# Side-chain recognition between an antibody Fv and a lactose-specific IIa protein

Target, the lactose-specific IIa component of the PTS system from Bacillota: MICFQIISSSGAAKSSYIEAMRYARKFDFEKAEELIEEGKKEYLKAHEAHSELIYKETNGEKIDFSLILMHAEDQLMAADNFRLICEENISILKLVKDLK

Starting antibody Fv: VH: QVQLVQSGAEVKKPGSSVKVSCKASGYTFTDYNIEWVRQAPGQGLEWMGIILTSRGFADYNQRFKGRVTITADESTSTAYMELSSLRSEDTAVYYCARGARPGSLIPALWGQGTLVTVSS VL: DIVMTQTPLSLSVTPGQPASISCRSSQSLLRSKGYNGLHWYLQKPGQSPQLLIYEADKRFSGVPDRFSGSGSGTDFTLKISRVEAEDVGVYYCMQNDWDTVTFGQGTKLEIK

Predicted complex (target, then binder):
Amino acid sequence: MICFQIISSSGAAKSSYIEAMRYARKFDFEKAEELIEEGKKEYLKAHEAHSELIYKETNGEKIDFSLILMHAEDQLMAADNFRLICEENISILKLVKDLK
Amino acid sequence: QVQLVQSGAEVKKPGSSVKVSCKASGYTFTDYNIEWVRQAPGQGLEWMGIILTSRGFADYNQRFKGRVTITADESTSTAYMELSSLRSEDTAVYYCARGARPGSLIPALWGQGTLVTVSS
Amino acid sequence: DIVMTQTPLSLSVTPGQPASISCRSSQSLLRSKGYNGLHWYLQKPGQSPQLLIYEADKRFSGVPDRFSGSGSGTDFTLKISRVEAEDVGVYYCMQNDWDTVTFGQGTKLEIK
């Protein structure tokens, strides 16, 4: 279940960041910032679930490699990458609006 | 319209298996997990397991100890729950459910339920 | 497994009066970010369960505002400010902690 939690919250964060960029293309930066904050909240849930997995391993629980664990790690990294891309995209769009 | 439509009621003998289907429509099947919950007559709800429909990974309630298998067929947008070595106490209504948003682990949209009766 | 204990198991309420249902978990459901993995469902007679409250205190879309959730850690409450005839059914709490998913035993709500 921990890997499912990481995947779930990482996916929610990505979706919020993607939607934030879509509103920013329309220069609706208030809605975009709302969606970024929603995405950050979901990312922190994914990070907390990942930290729980690390805590279990550190306290002697054997965590076997598995395809779902690899998928969970990939999705966590992807969510943070989408945050960075989203923030840069919005910064560029604010410059674009100022030129119009 | 978003729907989960389950297969019809079944009557089974002890020791046999049942496979209940859950056909999704009105949304992108692989964006949402499918969970299975059962309810014995006059009893409460019991969680059976979950499948990540995009990748086919499943996790199960340990009470079923290898008797349950949850699968998904992306090409037909259908999830399946198979319960083997049936006992009379497996008589229940079996539900599939999906979250409100992609990847959610909180069941929100439920199928109509499938009554499975196990009798000799 | 985390045991979820509901009280009362049965409740008769005069229409228009408030109702309150308690759910207690055998372990804390509080996450480090201050949210709880505790949810409330209503199963009306002959129907599938429906989600009412998620994460202890968040009302699901389309749920009337007479329903509210509260509590944290191990003790949680569902309140109905004014019971209506359509509120009849069995109420369940559910937890979806890191490793397990369990339901309370249910609370049957009836109208006097």

The site was largely helical. The heavy chain covered the target's Met1, Phe4, Ile7 and Ser8, along with Leu67, Ile68 and His71. The light chain met Ile2, Gln5 and a stretch around Lys45 and Glu48. Antibody residues carry the prefix H: or L: and are numbered sequentially along each chain; target residues have no prefix.

All structures and binding outcomes here were computed, not measured. Each candidate was made from, and compared with, the best design up to that point, called the parent sequence.

## The loops around Phe4, His71 and Lys45

The first candidate combined H:R101S with L:Y35T. H:Arg101, in CDR-H3, had only grazed Ala12 and Glu42, while L:Tyr35, in CDR-L1, lay against Lys45. The pair was computed to be strongly unfavorable, and no reliable bound arrangement emerged. Threonine may have been too short to cover the lysine's hydrocarbon stem, though either change could have been responsible.

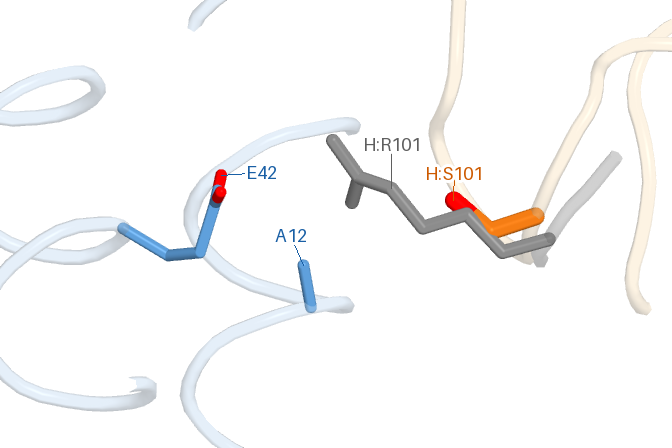
H:R101S is overlaid on the parent pose near Ala12 and Glu42, with the old side chain gray, the new one orange and target residues blue. Each close-up shows one of several predicted models, with close polar atoms joined by dashes; the discussion ignores those that don't recur across predictions.

Next came H:R55T, H:F57M and L:K33T. In CDR-H2, H:Arg55 had hydrogen-bonded to His71, and H:Phe57 had covered Leu67, Ile68 and His71; in CDR-L1, L:Lys33 had rested on Leu44 and Lys45. The candidate performed about like the parent sequence in silico and was not kept. H:Met57 reached the same partners as the ring, H:Thr55 touched His71 without a hydrogen bond, and L:Thr33 formed one with Glu48. Gains and losses may have cancelled.

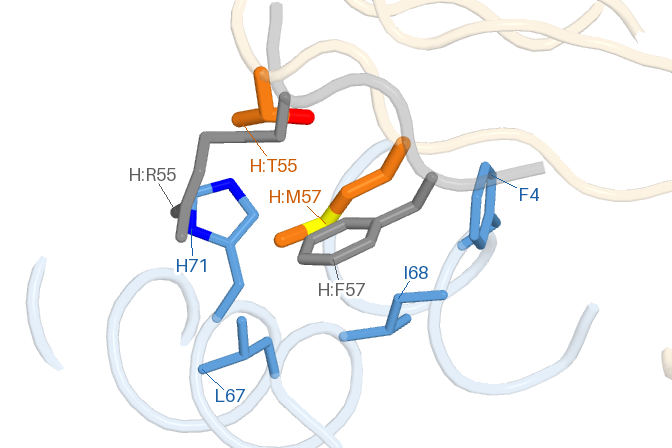
H:F57M and H:R55T are shown with Phe4, Leu67, Ile68 and His71.

H:L52I, H:R55K and H:L105V altered the arginine at His71 and two leucines: H:Leu52 on Phe4 and Ile7, and CDR-H3's H:Leu105 on Phe4, Gln5 and Ser8. This candidate underperformed severely in silico and could not be placed with confidence. Both leucines had given way to residues that branch nearer the backbone, suggesting that shape mattered around Phe4 as well as hydrophobicity.

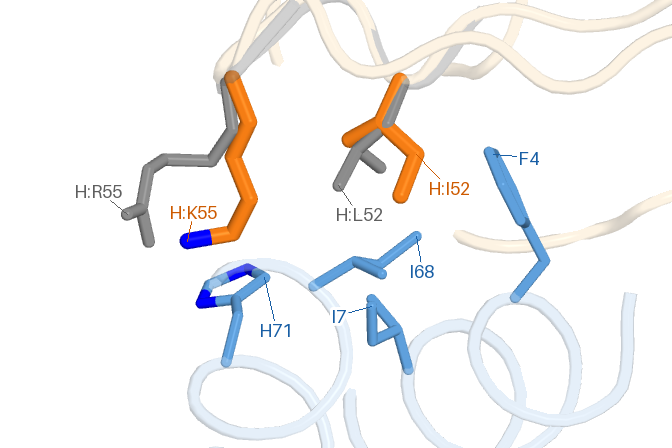
H:L52I and H:R55K are overlaid on the parent pose beside Phe4, Ile7, Ile68 and His71.

H:L105F put a ring in place of the leucine on Phe4, Gln5 and Ser8, while L:S32D replaced a serine hydrogen-bonded to Glu48 through both backbone and side chain. The computed effect was highly unfavorable, leaving the binding geometry uncertain. Crowding near Phe4 and repulsion between aspartate and Glu48 were both plausible causes.

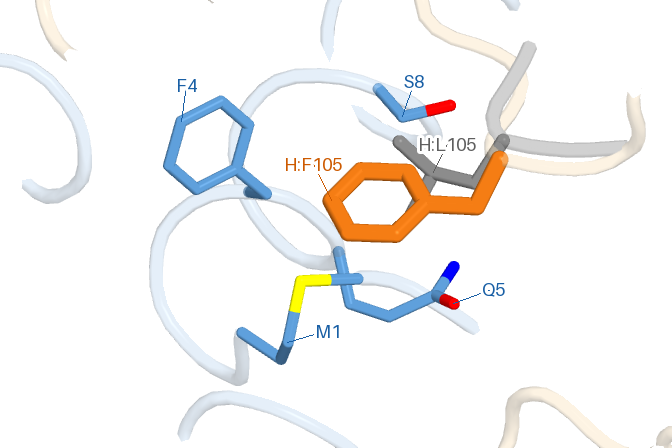
H:L105F is superimposed on the parent pose among Met1, Phe4, Gln5 and Ser8.

Another candidate joined H:F57L, at the ring covering Leu67, Ile68 and His71, to L:K33T and L:Y35T, at two residues touching Lys45. It underperformed the parent sequence by a wide margin in silico, with no dependable model of the complex. Removing aromatic surface from both chains may have cost too much packing.

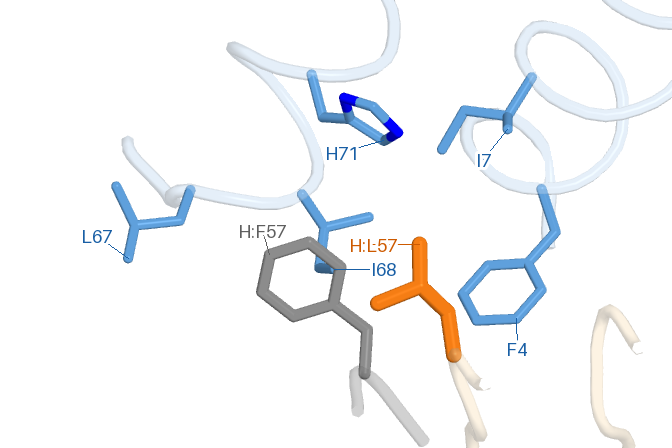
H:F57L is shown with Phe4, Ile7, Leu67, Ile68 and His71.

H:F57L was then made alone, replacing the same ring over Leu67, Ile68 and His71. It was computed to be strongly unfavorable, and the Fv had no well-defined position. This change therefore sufficed for a large loss in this background. Leucine perhaps lacked the reach of phenylalanine or a flexible methionine.

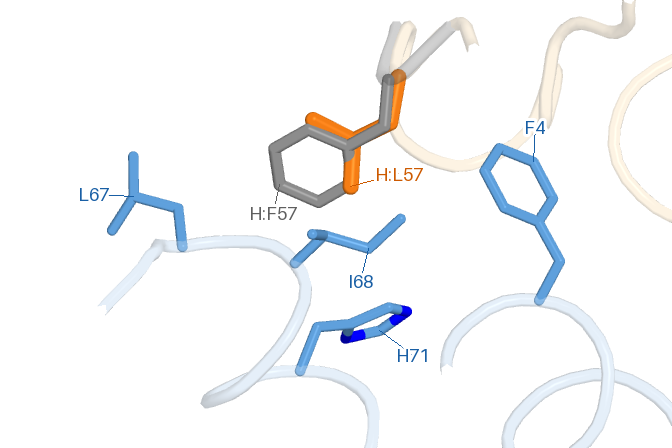
H:F57L is overlaid on the parent pose against Phe4, Leu67, Ile68 and His71.

## The light-chain face and its heavy-chain neighbors

H:L105D introduced a charge where leucine had met Phe4, Gln5 and Ser8. Its companion, L:W98F, shrank a CDR-L3 tryptophan that spanned Ile2, Gln5, Glu48, Ala49 and Glu52 and shared a backbone hydrogen bond with Ile2. Together they underperformed heavily in silico, yielding no trustworthy pose. Burying a carboxylate was probably costly, and the smaller ring may have added to the loss.

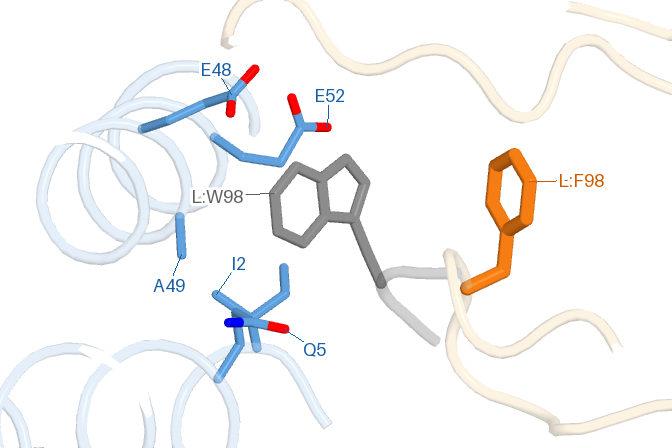
L:W98F is superimposed on the parent pose near Ile2, Gln5, Glu48, Ala49 and Glu52.

H:R55K and L:K33T replaced the arginine bonded to His71 and the lysine lying on Leu44 and Lys45. This candidate outperformed the parent sequence in silico and took its place. L:Thr33 kept both neighbors and added a hydrogen bond to Glu48, while H:Lys55 merely touched His71. Elsewhere, L:Asp99 met Ile2 and L:Trp98 left Gln5. The new bond and the removal of a positive charge beside Lys45 offered a likely explanation, although neither change was tested alone.

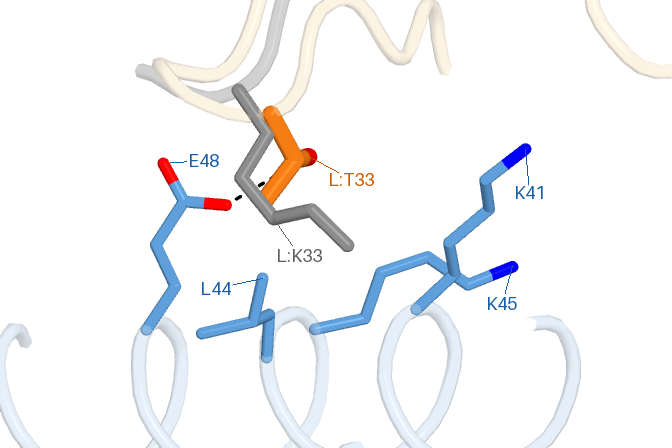
L:K33T is shown with Lys41, Leu44, Lys45 and Glu48.

L:S32A, L:Y35W and L:N96S changed the serine bonded to Glu48, the tyrosine on Lys45 and a CDR-L3 asparagine whose backbone bonded to Gln5. The combination was computed to be unfavorable. L:Trp35 still lay on Lys45, but L:Ala32 kept only the backbone bond to Glu48, and L:Ser96 made no lasting contact. L:Arg31 also lost a hydrogen bond to Gln5. These polar losses may have outweighed the return of L:Trp98 to Gln5.

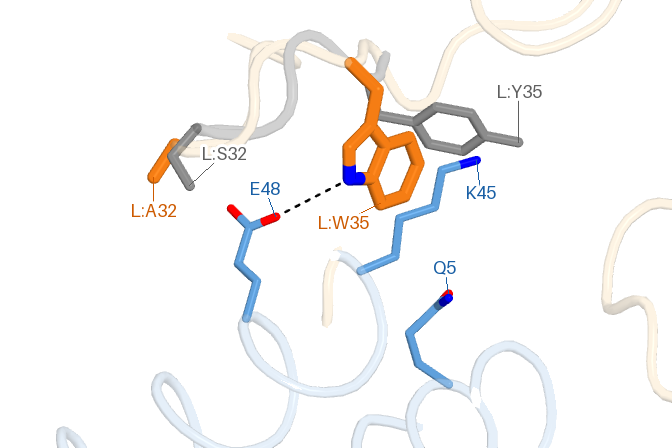
L:Y35W and L:S32A appear beside Gln5, Lys45 and Glu48.

H:K55R restored arginine at His71, while H:G103Y and L:G37Y replaced two glycines. H:Gly103 had bonded to Ser8 through its backbone; L:Gly37 had no persistent partner. The set was computed to be favorable and became the parent sequence. H:Arg55 recovered its hydrogen bond, H:Tyr103 preserved the backbone bond, and both L:Tyr37 and L:Trp98 lay against Gln5. Although L:Arg31 released Gln5 and L:Asp99 left Ile2, fuller packing and the restored bond may have more than compensated.

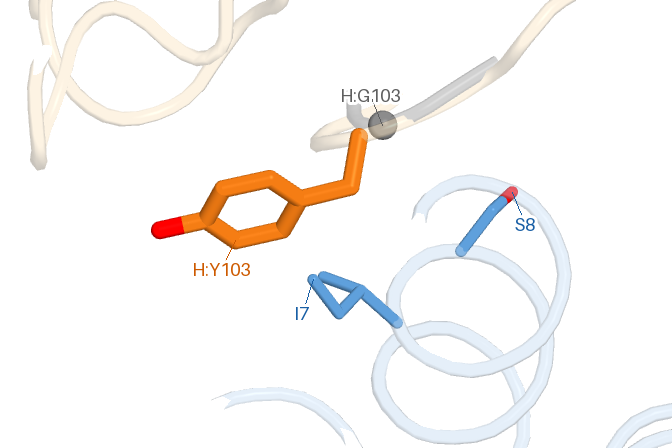
H:G103Y is shown next to Ile7 and Ser8.

H:S104G removed a side chain that brushed Ser8, and L:Y35R replaced the ring on Lys45. In silico, the candidate greatly underperformed, with no clear binding arrangement. Arginine may have repelled Lys45, while glycine may have loosened CDR-H3.

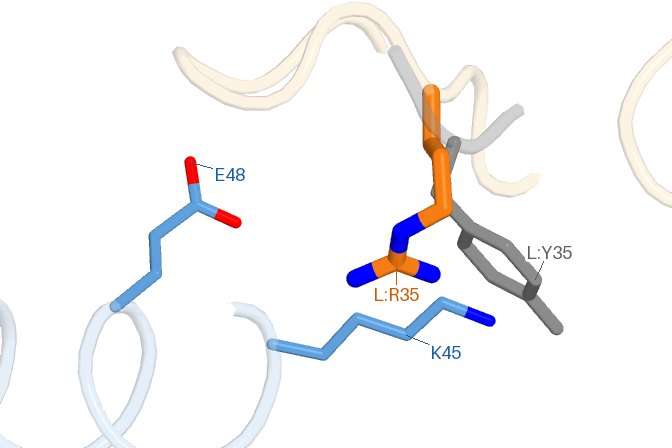
L:Y35R appears with Lys45 and Glu48.

## The heavy chain at the target's amino terminus

H:F57M was paired with H:D59L, changing the ring on Leu67, Ile68 and His71 and a CDR-H2 aspartate that touched Met1 and Phe4 and hydrogen-bonded to the Met1 backbone. The result was computed to be very unfavorable. H:Leu59 retained the packing but could not make the bond, H:Met57 missed His71, and the framework residue H:Trp47 lost Met1. Because methionine had been tolerated in an earlier combination, loss of the aspartate was the likelier cause.

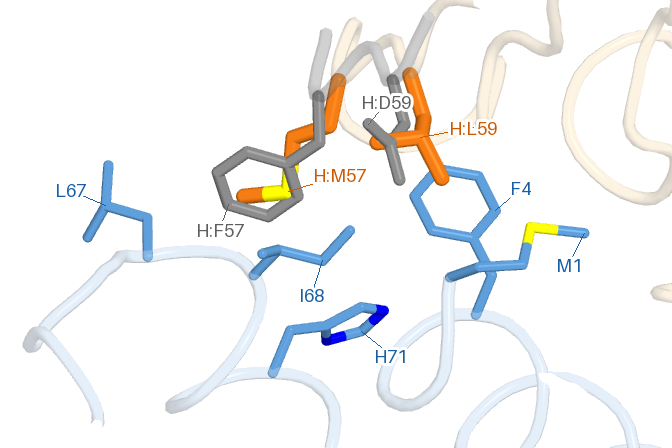
H:F57M and H:D59L are shown with Met1, Phe4, Leu67, Ile68 and His71.

The single change H:N33F enlarged a CDR-H1 residue that had scarcely reached Phe4. It outperformed the parent sequence in silico and was carried forward. The new ring settled against Phe4 and Ser8, H:Tyr103 gained Gly11, and H:Leu52 gave up Phe4. Phenylalanine probably filled space along the helix that the smaller, polar asparagine had left open.

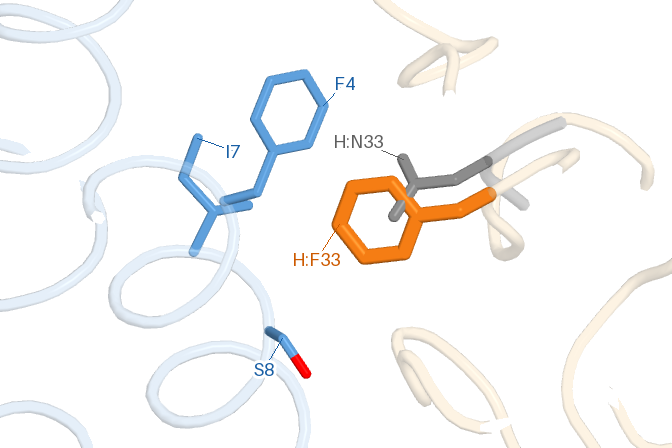
H:N33F is shown beside Phe4, Ile7 and Ser8.

H:L52M replaced a leucine that now rested only on Ile7. The change was computed to be roughly neutral and was not retained. Methionine reached Phe4 and His71 as well as Ile7, so the wider contact did not explain the outcome; the cost of ordering a flexible chain may have offset it.

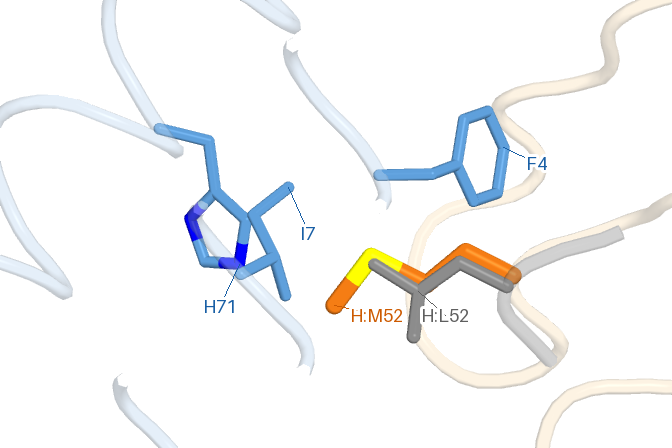
H:L52M appears among Phe4, Ile7 and His71.

H:I51F and H:L52N changed an isoleucine at the fringe of Phe4 and the adjacent leucine on Ile7. This pair underperformed in silico. H:Phe51 remained peripheral, H:Asn52 touched Phe4 instead of Ile7, and H:Phe57 traded Leu67 for Phe4. Loss of nonpolar cover over Ile7 was a plausible reason, though the bulkier H:Phe51 might also have disturbed the loop.

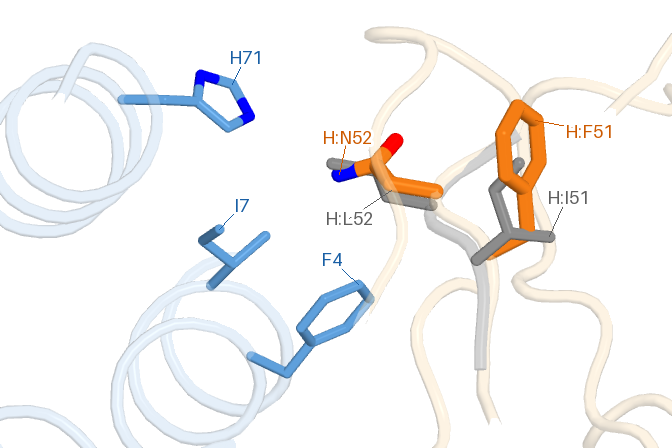
H:L52N and H:I51F are shown with Phe4, Ile7 and His71.

## The Glu48 helix and the adjoining hydrophobic surface

L:S32K and L:T33I removed two hydroxyl groups bonded to Glu48; the threonine had also touched Leu44. The candidate came out about level in silico, and the parent sequence stayed. L:Lys32 held the backbone bond to Glu48, while L:Ile33 lay across Leu44, Lys45 and Glu48. Added packing, perhaps with charge attraction, appeared to make up for the side-chain hydrogen bonds.

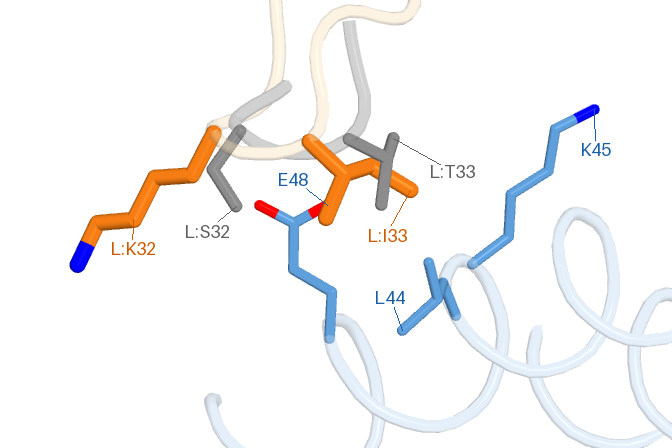
L:T33I and L:S32K appear beside Leu44, Lys45 and Glu48.

H:F57L, H:L105T and L:W98I reduced the ring on Leu67, Ile68 and His71, the leucine on Phe4, Gln5 and Ser8, and the tryptophan bridging Ile2 and the Glu48 helix. They were computed to be unfavorable together. H:Leu57 fell short of His71, and L:Ile98 kept its backbone bond but lost Gln5 and Glu48. H:Thr105 lost Ser8 while gaining Met1 and a hydrogen bond to Gln5. Thinner packing probably accounted for the decline. Unlike earlier H:F57L candidates, this one retained a defined pose, possibly supported by the changes adopted since.

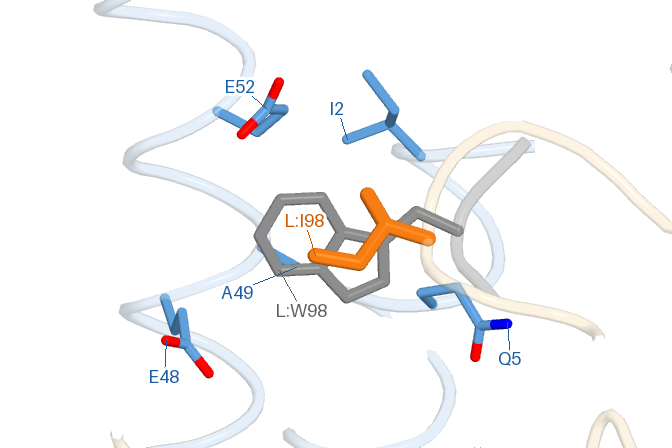
L:W98I is shown with Ile2, Gln5, Glu48, Ala49 and Glu52.

## The whole interface

The best design was the candidate that introduced H:N33F, and it far outperformed the starting Fv in silico. It also carried H:G103Y, L:K33T and L:G37Y, with the original H:Arg55 restored.

Its sequence: VH: QVQLVQSGAEVKKPGSSVKVSCKASGYTFTDYFIEWVRQAPGQGLEWMGIILTSRGFADYNQRFKGRVTITADESTSTAYMELSSLRSEDTAVYYCARGARPYSLIPALWGQGTLVTVSS VL: DIVMTQTPLSLSVTPGQPASISCRSSQSLLRSTGYNYLHWYLQKPGQSPQLLIYEADKRFSGVPDRFSGSGSGTDFTLKISRVEAEDVGVYYCMQNDWDTVTFGQGTKLEIK

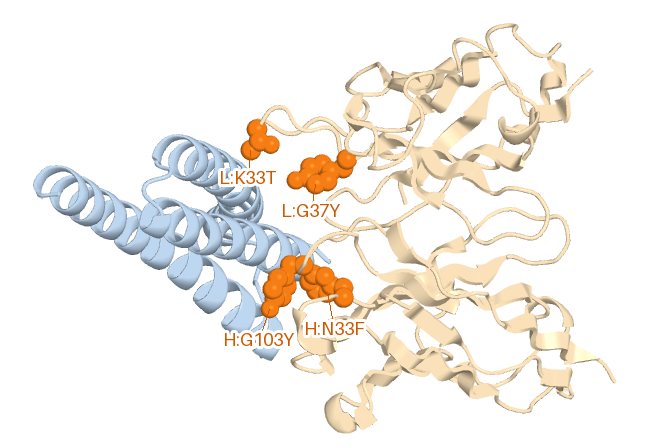
The final complex is shown with the target pale blue, the Fv pale orange and the side chains that differ from the start as orange spheres.

The predictions favored closely fitted nonpolar side chains along the target's first helix: H:Phe33, H:Ile50 and H:Leu105 around Phe4, and leucine or methionine at H:52 over Ile7. Only H:Phe33 had its benefit isolated; H:Tyr103 by Ser8 and L:Tyr37 on Gln5 were favored as part of a group. Broad aromatic residues were preferred at H:Phe57, L:Tyr35 and L:Trp98, with H:Asp59 bonding to the Met1 backbone.

There was more latitude at H:55, beside His71, and near Glu48, where L:32 and L:33 could offer either hydroxyl groups or a lysine and isoleucine pair. The predictions argued most directly against leucine at H:57. On the evidence of combined changes, they also disfavored replacing H:Leu105 or H:Asp59, shrinking the light-chain rings, placing an acid at L:32 beside Glu48, and placing a positive charge at L:35 beside Lys45.